Designing a minibinder against ribonucleotide-diphosphate reductase subunit alpha

The starting design is a helical minibinder of 76 residues that lays its fourth helix against a largely helical patch of its target, ribonucleotide-diphosphate reductase subunit alpha. All structures and binding outcomes here are computed predictions, and none has been checked by experiment.

Target sequence: MKTFNYYEYNSKRFDRSAKAEQVRNFIFAFKDGKKWATDYAADMVAKSFSQTYGDKAGNFVLVCAPAANSKKYTKRFSHFASKVSQEAKVQNGNDHLFIYGERTAKHNSANHVSESFGYRVALDREYFKGKKVIIFDDVITSGATAQEFASQLAECGAEVMGAMFLARTKRMYN

Starting binder sequence: MSKEDDKDMSIEELIELVKEFVKERGDDPSLSPEVRQMLVEIQEGIERFENGELDDDQKKYLKFKMFMFFDDLYEQ

Predicted structure:
């Protein structure tokens, strides 16, 4: 799957430059649903859609990758996706994705089972069938989560064109 | 100087950098259309800031935009 990211994102432990601090601050603000960061991200993504597709952007669906639960998904992506759709005329796929329960990636061995209990992502198969879809998420590391979501969309009959991210983390092996 | 001041330019400091850039290179024909468009948007934001028309979120937006403008410009 083709991927694109605007910035590189590293923890404060590994990169203390002024640029890295600004990117981290922006990503944290976006994850927290701060209006300034959501607006900036939406304007930036909408410009990319308009530059790439122009008046054909309405033939594509933007869908954000699932968050840990429904509340986090809405807080992080609802205003973002609505604003991108309005500005670039891309379809908003977030209204056709439903999250049940909660997941976590914490390393506490006892918590992995209980924290992931009941977590499920459902897609409106009728909506996604035959759609050309672009995935959005805030940060990419290995891309495994995005590829898993792309596979789920493909099972609904969607054509996944690629994925967009605000930032990519550096690989640990470098 | 504060160690925090070294890490984070104020909105006023960034505005002065933009004004200096416009004075020195505003008519530079080598600037790309994308740079010129971004500069127009930034100047509109600065005007609104100076007129007291921006709320706290809009100030953070403008500040981030100016920072990224210079970072992108000098990264090349």
């Amino acid at each position: 799957m083709k991927t694109f990211n605007y910035y590189e994102y590293n923890s404060k432990r590994f990169d203390r430059s002024a640029k890295a601090e600004q990117v981290r601050n922006f990503i944290f603000a976006f994850k927290d649903g701060k209006k300034w960061a959501t607006d900036y991200a939406a304007d930036m993504v909408a410009k990319s859609f308009s530059q790439t597709y122009g008046d054909k952007a309405g033939n594509f669906v933007l869908v954000c990758a699932p968050a840990a639960n429904s509340k986090k998904y809405t807080k992080r992506f609802s205003h973002f996706a609505s604003k991108v759709s309005q500005e670039a005329k891309v379809q908003n796929g977030n209204d056709h994705l439903f999250i049940y329960g909660e997941r976590t990636a914490k390393h506490n061995s006892a918590n992995h089972v209980s924290e992931s209990f009941g977590y499920r992502v459902a897609l409106d198969r009728e909506y996604f069938k035959g759609k050309k879809v672009i995935i959005f998420d805030d940060v990419i590391t290995s891309g495994a989560t995005a590829q898993e979501f792309a596979s789920q969309l493909a099972e609904c009959g969607a054509e996944v064109m690629g994925a967009m991210f605000l930032a990519r983390t550096k690989r640990m092996y470098n | 100087m504060s160690k925090e001041d070294d890490k984070d330019m104020s909105i006023e400091e960034l505005i002065e950098l933009v004004k200096e850039f416009v004075k020195e290179r505003g008519d530079d024909p080598s600037l790309s259309p994308e740079v010129r468009q971004m500069l127009v948007e930034i100047q509109e934001g600065i005007e609104r800031f100076e007129n007291g028309e921006l709320d706290d979120d809009q100030k953070k937006y403008l500040k981030f935009k100016m920072f990224m403008f210079f970072d992108d410009l000098y990264e090349q």

Along that fourth helix, the binder's Phe64 rests against Gln22, Phe26, Trp36 and Tyr40 of the target. To one side, binder residues Asp57 and Lys60 meet Trp36, while Tyr61 and Lys65 meet Tyr40. To the other, Phe67 and Asp71 reach the target's Lys19, and Met68 its Tyr7. From the first helix, Asp8 hydrogen bonds to the target's Gln22, and from the third, Glu41 forms a salt bridge with its Lys47. Each round mutates the best design so far, which we call the template.

We begin with the binder's Asp71, which lies against the target's Lys19 and forms a salt bridge with it. What happens when we mutate aspartate 71 to tyrosine? Predicted affinity stays about the same, and the template is kept. The binder adopts a different pose, however, with Tyr71 touching the target's Met161 and hydrogen bonding to the backbone of Val160. Similar outcomes can evidently come from different arrangements.

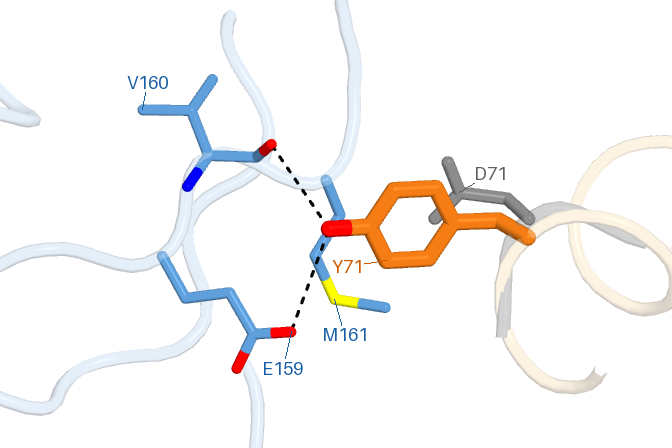
Aspartate 71 to tyrosine, with the old binder laid onto the new pose, the old side chain in gray, the new one in orange and target residues Glu159, Val160 and Met161 in blue. Only one of the repeated predictions is pictured each time, with dashes for its possible hydrogen bonds; only those that persist from model to model count as bonds in the text.

The next round pairs aspartate 6 to isoleucine with aspartate 71 to alanine. Asp6, in the binder's first helix, has no lasting contact with the target, while Asp71 has its salt bridge to Lys19. What comes of removing both acids? Predicted affinity increases greatly, and this variant becomes the template. Ile6 makes no steady contact either, and Ala71 still touches Lys19. Elsewhere on the binder, Asp72 takes over the salt bridge, Met68 also reaches Lys19, and Lys7 settles against the target's Ala18. Alanine and isoleucine both suit a helix better than aspartate, which may contribute, but neither mutation can be credited separately.

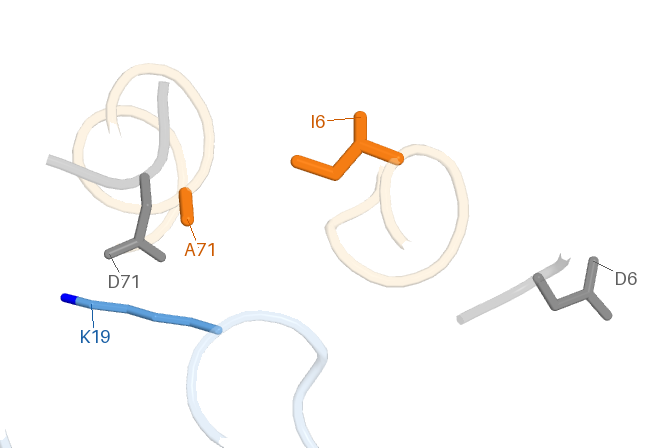
Aspartate 71 to alanine and aspartate 6 to isoleucine, shown with the target's Lys19.

The binder's Tyr61 lies across Asp39, Tyr40 and Asp43 of the target and hydrogen bonds to Asp43. How does the design respond to tyrosine 61 to proline? There is a large decrease in predicted affinity, so the mutation is dropped. The pose changes, leaving Pro61 against the target's Gln51. Proline has no aromatic ring, hydroxyl or backbone amide hydrogen, so it probably both removes useful contacts and disturbs the main binding helix.

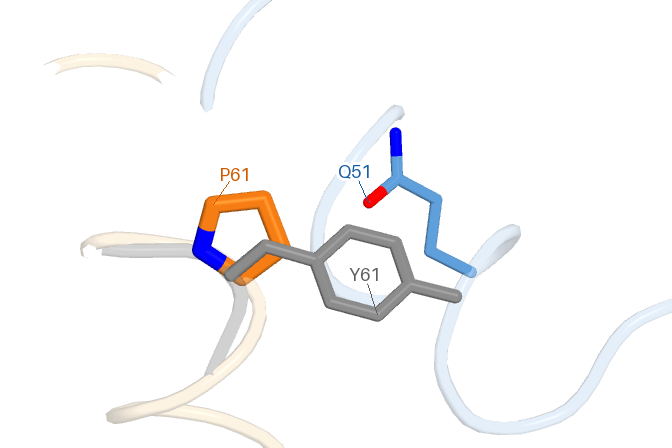
Tyrosine 61 to proline beside the target's Gln51, with the old binder laid onto the new pose.

Gly45 sits in the binder's third helix, without a regular partner on the target. Does glycine 45 to lysine make a difference? Predicted affinity is essentially unchanged, and glycine stays. The lysine finds no partner either, and any benefit from its greater preference for helices does not show.

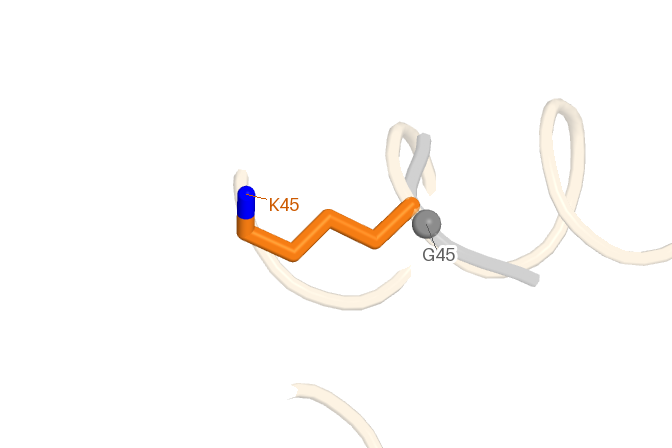
Glycine 45 to lysine, with no target residue near enough to draw.

Near the start of the first helix, the binder's Lys3 just grazes the target's Ala18. What should we expect from lysine 3 to leucine? Predicted affinity increases, and Leu3 joins the template. It brushes both Ala18 and Lys19. Removing a positive charge near Lys19 and offering some nonpolar surface may help, although such light contacts make the explanation tentative.

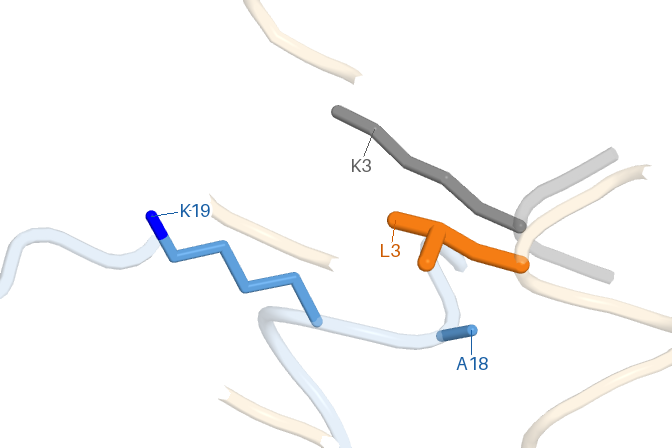
Lysine 3 to leucine, shown with the target's Ala18 and Lys19.

Now consider the binder's Phe64, set among the target's Gln22, Phe26, Trp36 and Tyr40. Where does phenylalanine 64 to leucine take us? Predicted affinity decreases, and the template keeps its phenylalanine. Leu64 still meets the aromatic residues but loses Gln22. It seems that a broad, flat ring fills this space better than a smaller, branched side chain, even though both are hydrophobic.

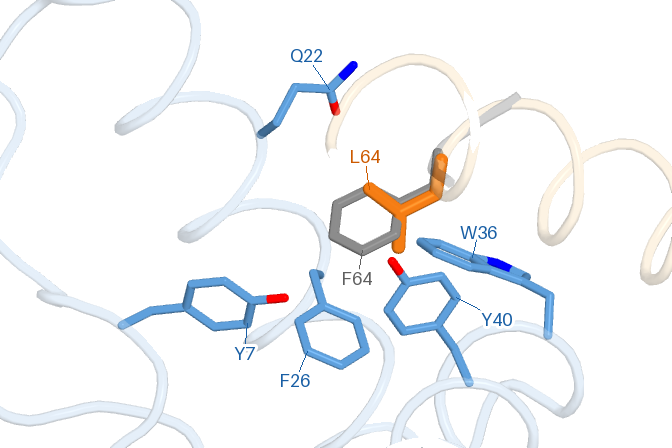
Phenylalanine 64 to leucine among the target's Tyr7, Gln22, Phe26, Trp36 and Tyr40.

One helical turn along, the binder's Phe67 covers Ala18, Lys19 and Gln22 of the target. With that lysine nearby, how does phenylalanine 67 to aspartate fare? Predicted affinity decreases sharply, and the variant is set aside. The binder can no longer be placed reliably, so there are no new contacts to read. The ring probably shields the alanine and the carbon chains of its neighbors, a job that a short, charged side chain would do poorly.

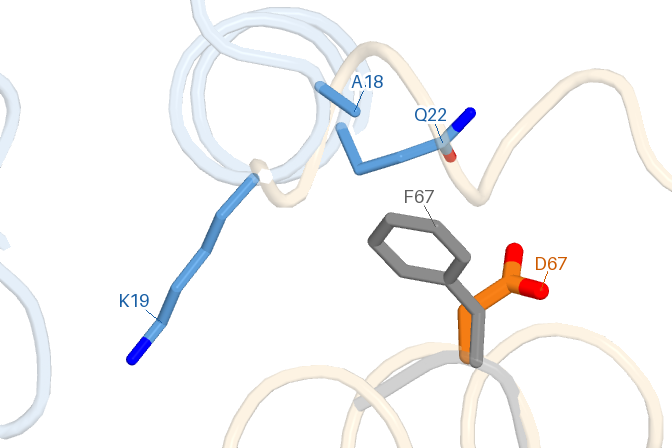
Phenylalanine 67 to aspartate, with the variant laid onto the earlier design's pose beside the target's Ala18, Lys19 and Gln22.

Next door on the binder, Met68 leans on the target's Tyr7 and Lys19. What does methionine 68 to leucine do? It leaves predicted affinity about level, so methionine remains. Leu68 keeps Tyr7 and exchanges Lys19 for Tyr40, which suggests that hydrophobic side chains of similar size can make comparable use of this spot.

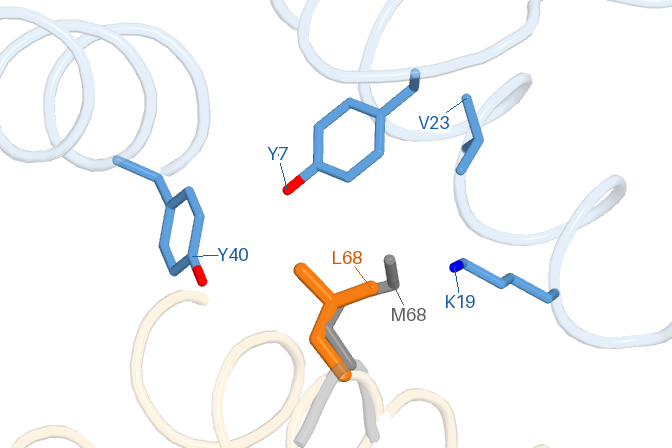
Methionine 68 to leucine, shown with the target's Tyr7, Lys19, Val23 and Tyr40.

The binder's Lys60 lies along the target's Trp36. Does the target distinguish lysine 60 to arginine from the template? Predicted affinity hardly moves, and the mutation is not carried forward. Arg60 rests on the same tryptophan, presumably because either long, positively charged side chain can lie against its ring.

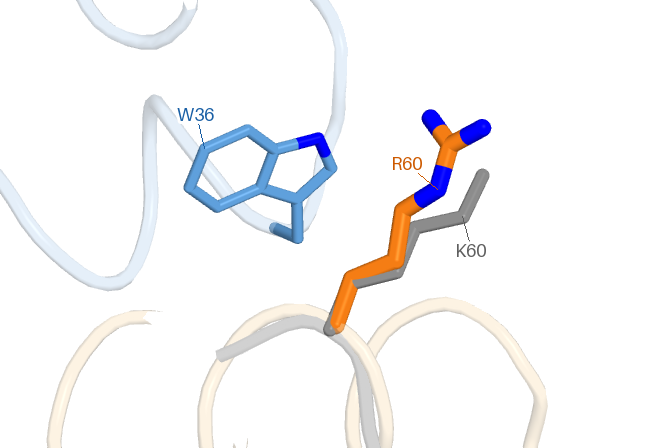
Lysine 60 to arginine beside the target's Trp36.

Back in the first helix, the binder's Glu4 touches the target's Ala18 and hydrogen bonds to its backbone. What if we shorten it, mutating glutamate 4 to aspartate? Predicted affinity holds roughly steady, and the template is unchanged. Asp4 only skims Ala18 and lacks the hydrogen bond, so that bond probably contributes little.

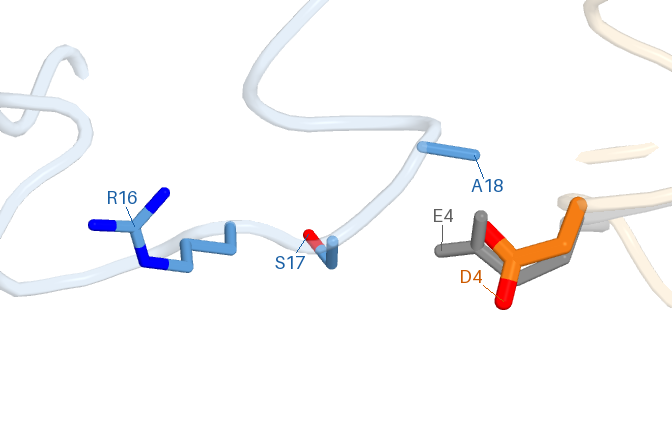
Glutamate 4 to aspartate, shown with the target's Arg16, Ser17 and Ala18.

Val35, in the binder's third helix, makes no sustained contact with the target. What follows from valine 35 to leucine? The result is an increase in predicted affinity, and Leu35 enters the template. It has no sustained contact either, so the interface contacts do not explain the gain. Leucine may favor the helix or improve the binder's internal packing.

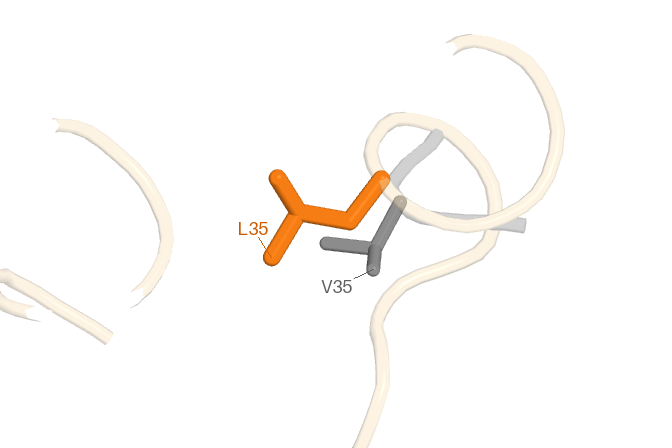
Valine 35 to leucine, with no target residue within drawing distance.

The binder's Lys65 rests on the target's Tyr40, with its positive charge close to that of Lys47. Which way does lysine 65 to tyrosine tip the balance? Predicted affinity decreases, so Lys65 stays. Tyr65 keeps the contact with Tyr40 and hydrogen bonds to Lys47, an apparently favorable exchange that leaves the loss unexplained. A pair of like charges in a model is not always worth removing.

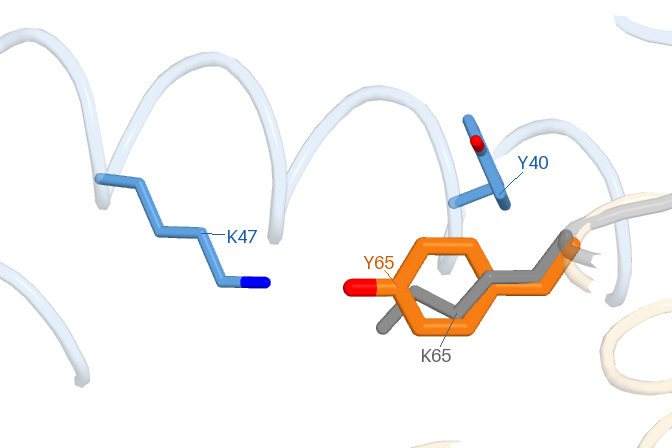
Lysine 65 to tyrosine, shown with the target's Tyr40 and Lys47.

In the current template, Phe67 covers the target's Ala18, Lys19 and Gln22, and Met68 touches its Tyr7. What happens when phenylalanine 67 to histidine comes together with methionine 68 to tryptophan? Predicted affinity decreases steeply, and neither is kept. No dependable binding arrangement emerges. Histidine may be too polar or tryptophan too bulky, but this round cannot separate their effects.

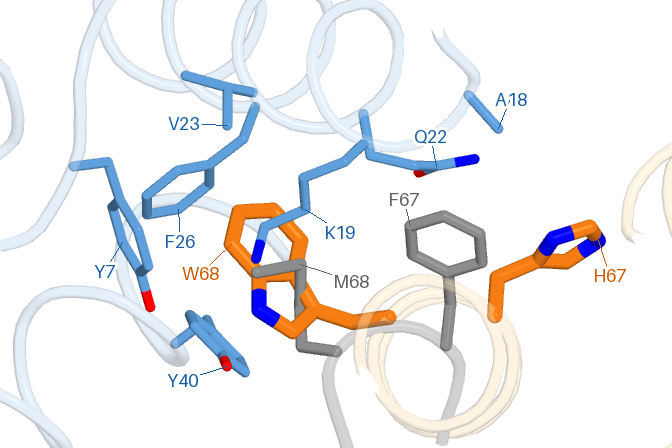
Methionine 68 to tryptophan and phenylalanine 67 to histidine, shown with the target's Tyr7, Ala18, Lys19, Gln22, Val23, Phe26 and Tyr40.

The binder's Leu3 makes only glancing contact with the target's Ala18 and Lys19. How does a larger side chain do here, with leucine 3 to phenylalanine? Predicted affinity decreases, and leucine is retained. Phe3 sits more fully against both residues, and the binder's Met68 gains contact with Lys19, but its Lys7 loses a salt bridge to the target's Glu21. Accommodating the ring may cost more nearby than the added packing returns.

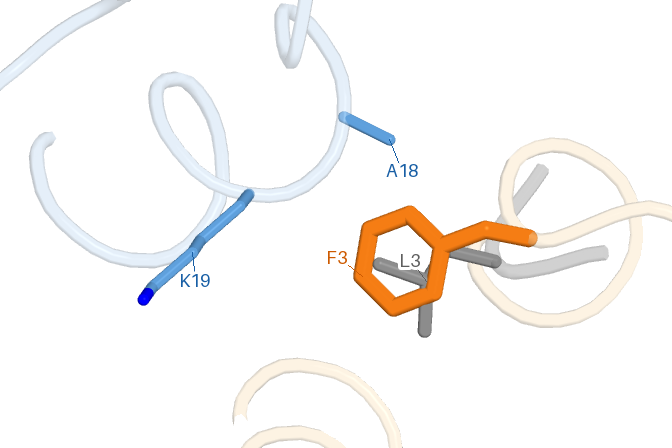
Leucine 3 to phenylalanine beside the target's Ala18 and Lys19.

The binder's Tyr61 still spans the target's Asp39, Tyr40 and Asp43, with its hydrogen bond to Asp43. Given those acidic neighbors, what do we expect of tyrosine 61 to arginine? The mutation decreases predicted affinity, and tyrosine remains. Arg61 touches Asp39 and Tyr40 but loses Asp43 and forms no salt bridge. The binder's Asp57 also loses its hydrogen bond to the backbone of the target's Trp36, and its Glu41 comes close to the like charge of Asp43. The fit of the tyrosine appears to matter more here than an opposite charge.

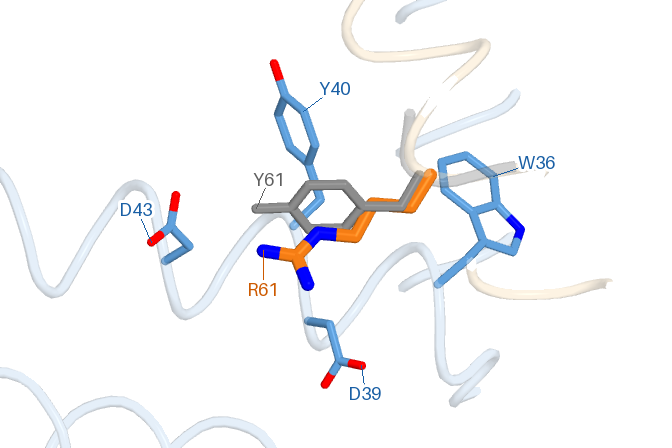
Tyrosine 61 to arginine, shown with the target's Trp36, Asp39, Tyr40 and Asp43.

The best design overall carries lysine 3 to leucine, aspartate 6 to isoleucine, valine 35 to leucine and aspartate 71 to alanine. Its predicted affinity is far higher than that of the starting design, and its interface is modelled with confidence.

Final binder sequence: MSLEDIKDMSIEELIELVKEFVKERGDDPSLSPELRQMLVEIQEGIERFENGELDDDQKKYLKFKMFMFFADLYEQ

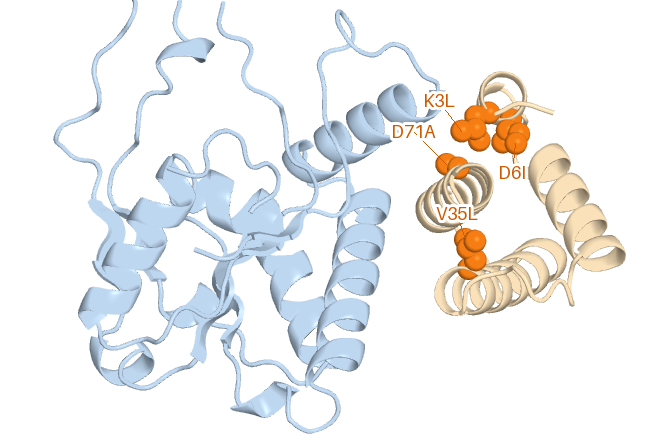
The whole final complex, with the target in pale blue, the binder in pale orange and the side chains that differ from the start as orange spheres.

What, then, does this target want from a binder? The predictions favor an unbroken helix with aromatic residues carrying the interface: Tyr61 against the target's Asp39, Tyr40 and Asp43, Phe64 against its Gln22, Phe26, Trp36 and Tyr40, and Phe67 over its Ala18, Lys19 and Gln22. Around them, binder position 60 accepts lysine or arginine, position 68 accepts methionine or leucine, and position 65 does better with lysine than tyrosine.

Farther out on the binder, the predictions favor leucine at positions 3 and 35, and Ile6 with Ala71 as a pair. In the final model, salt bridges border the site, joining the binder's Lys7, Glu41 and Glu75 to the target's Glu21, Lys47 and Lys19, respectively. The predictions argue against proline in the binding helix, smaller or charged replacements for its interface aromatics, His67 combined with Trp68, and a bulky ring at position 3.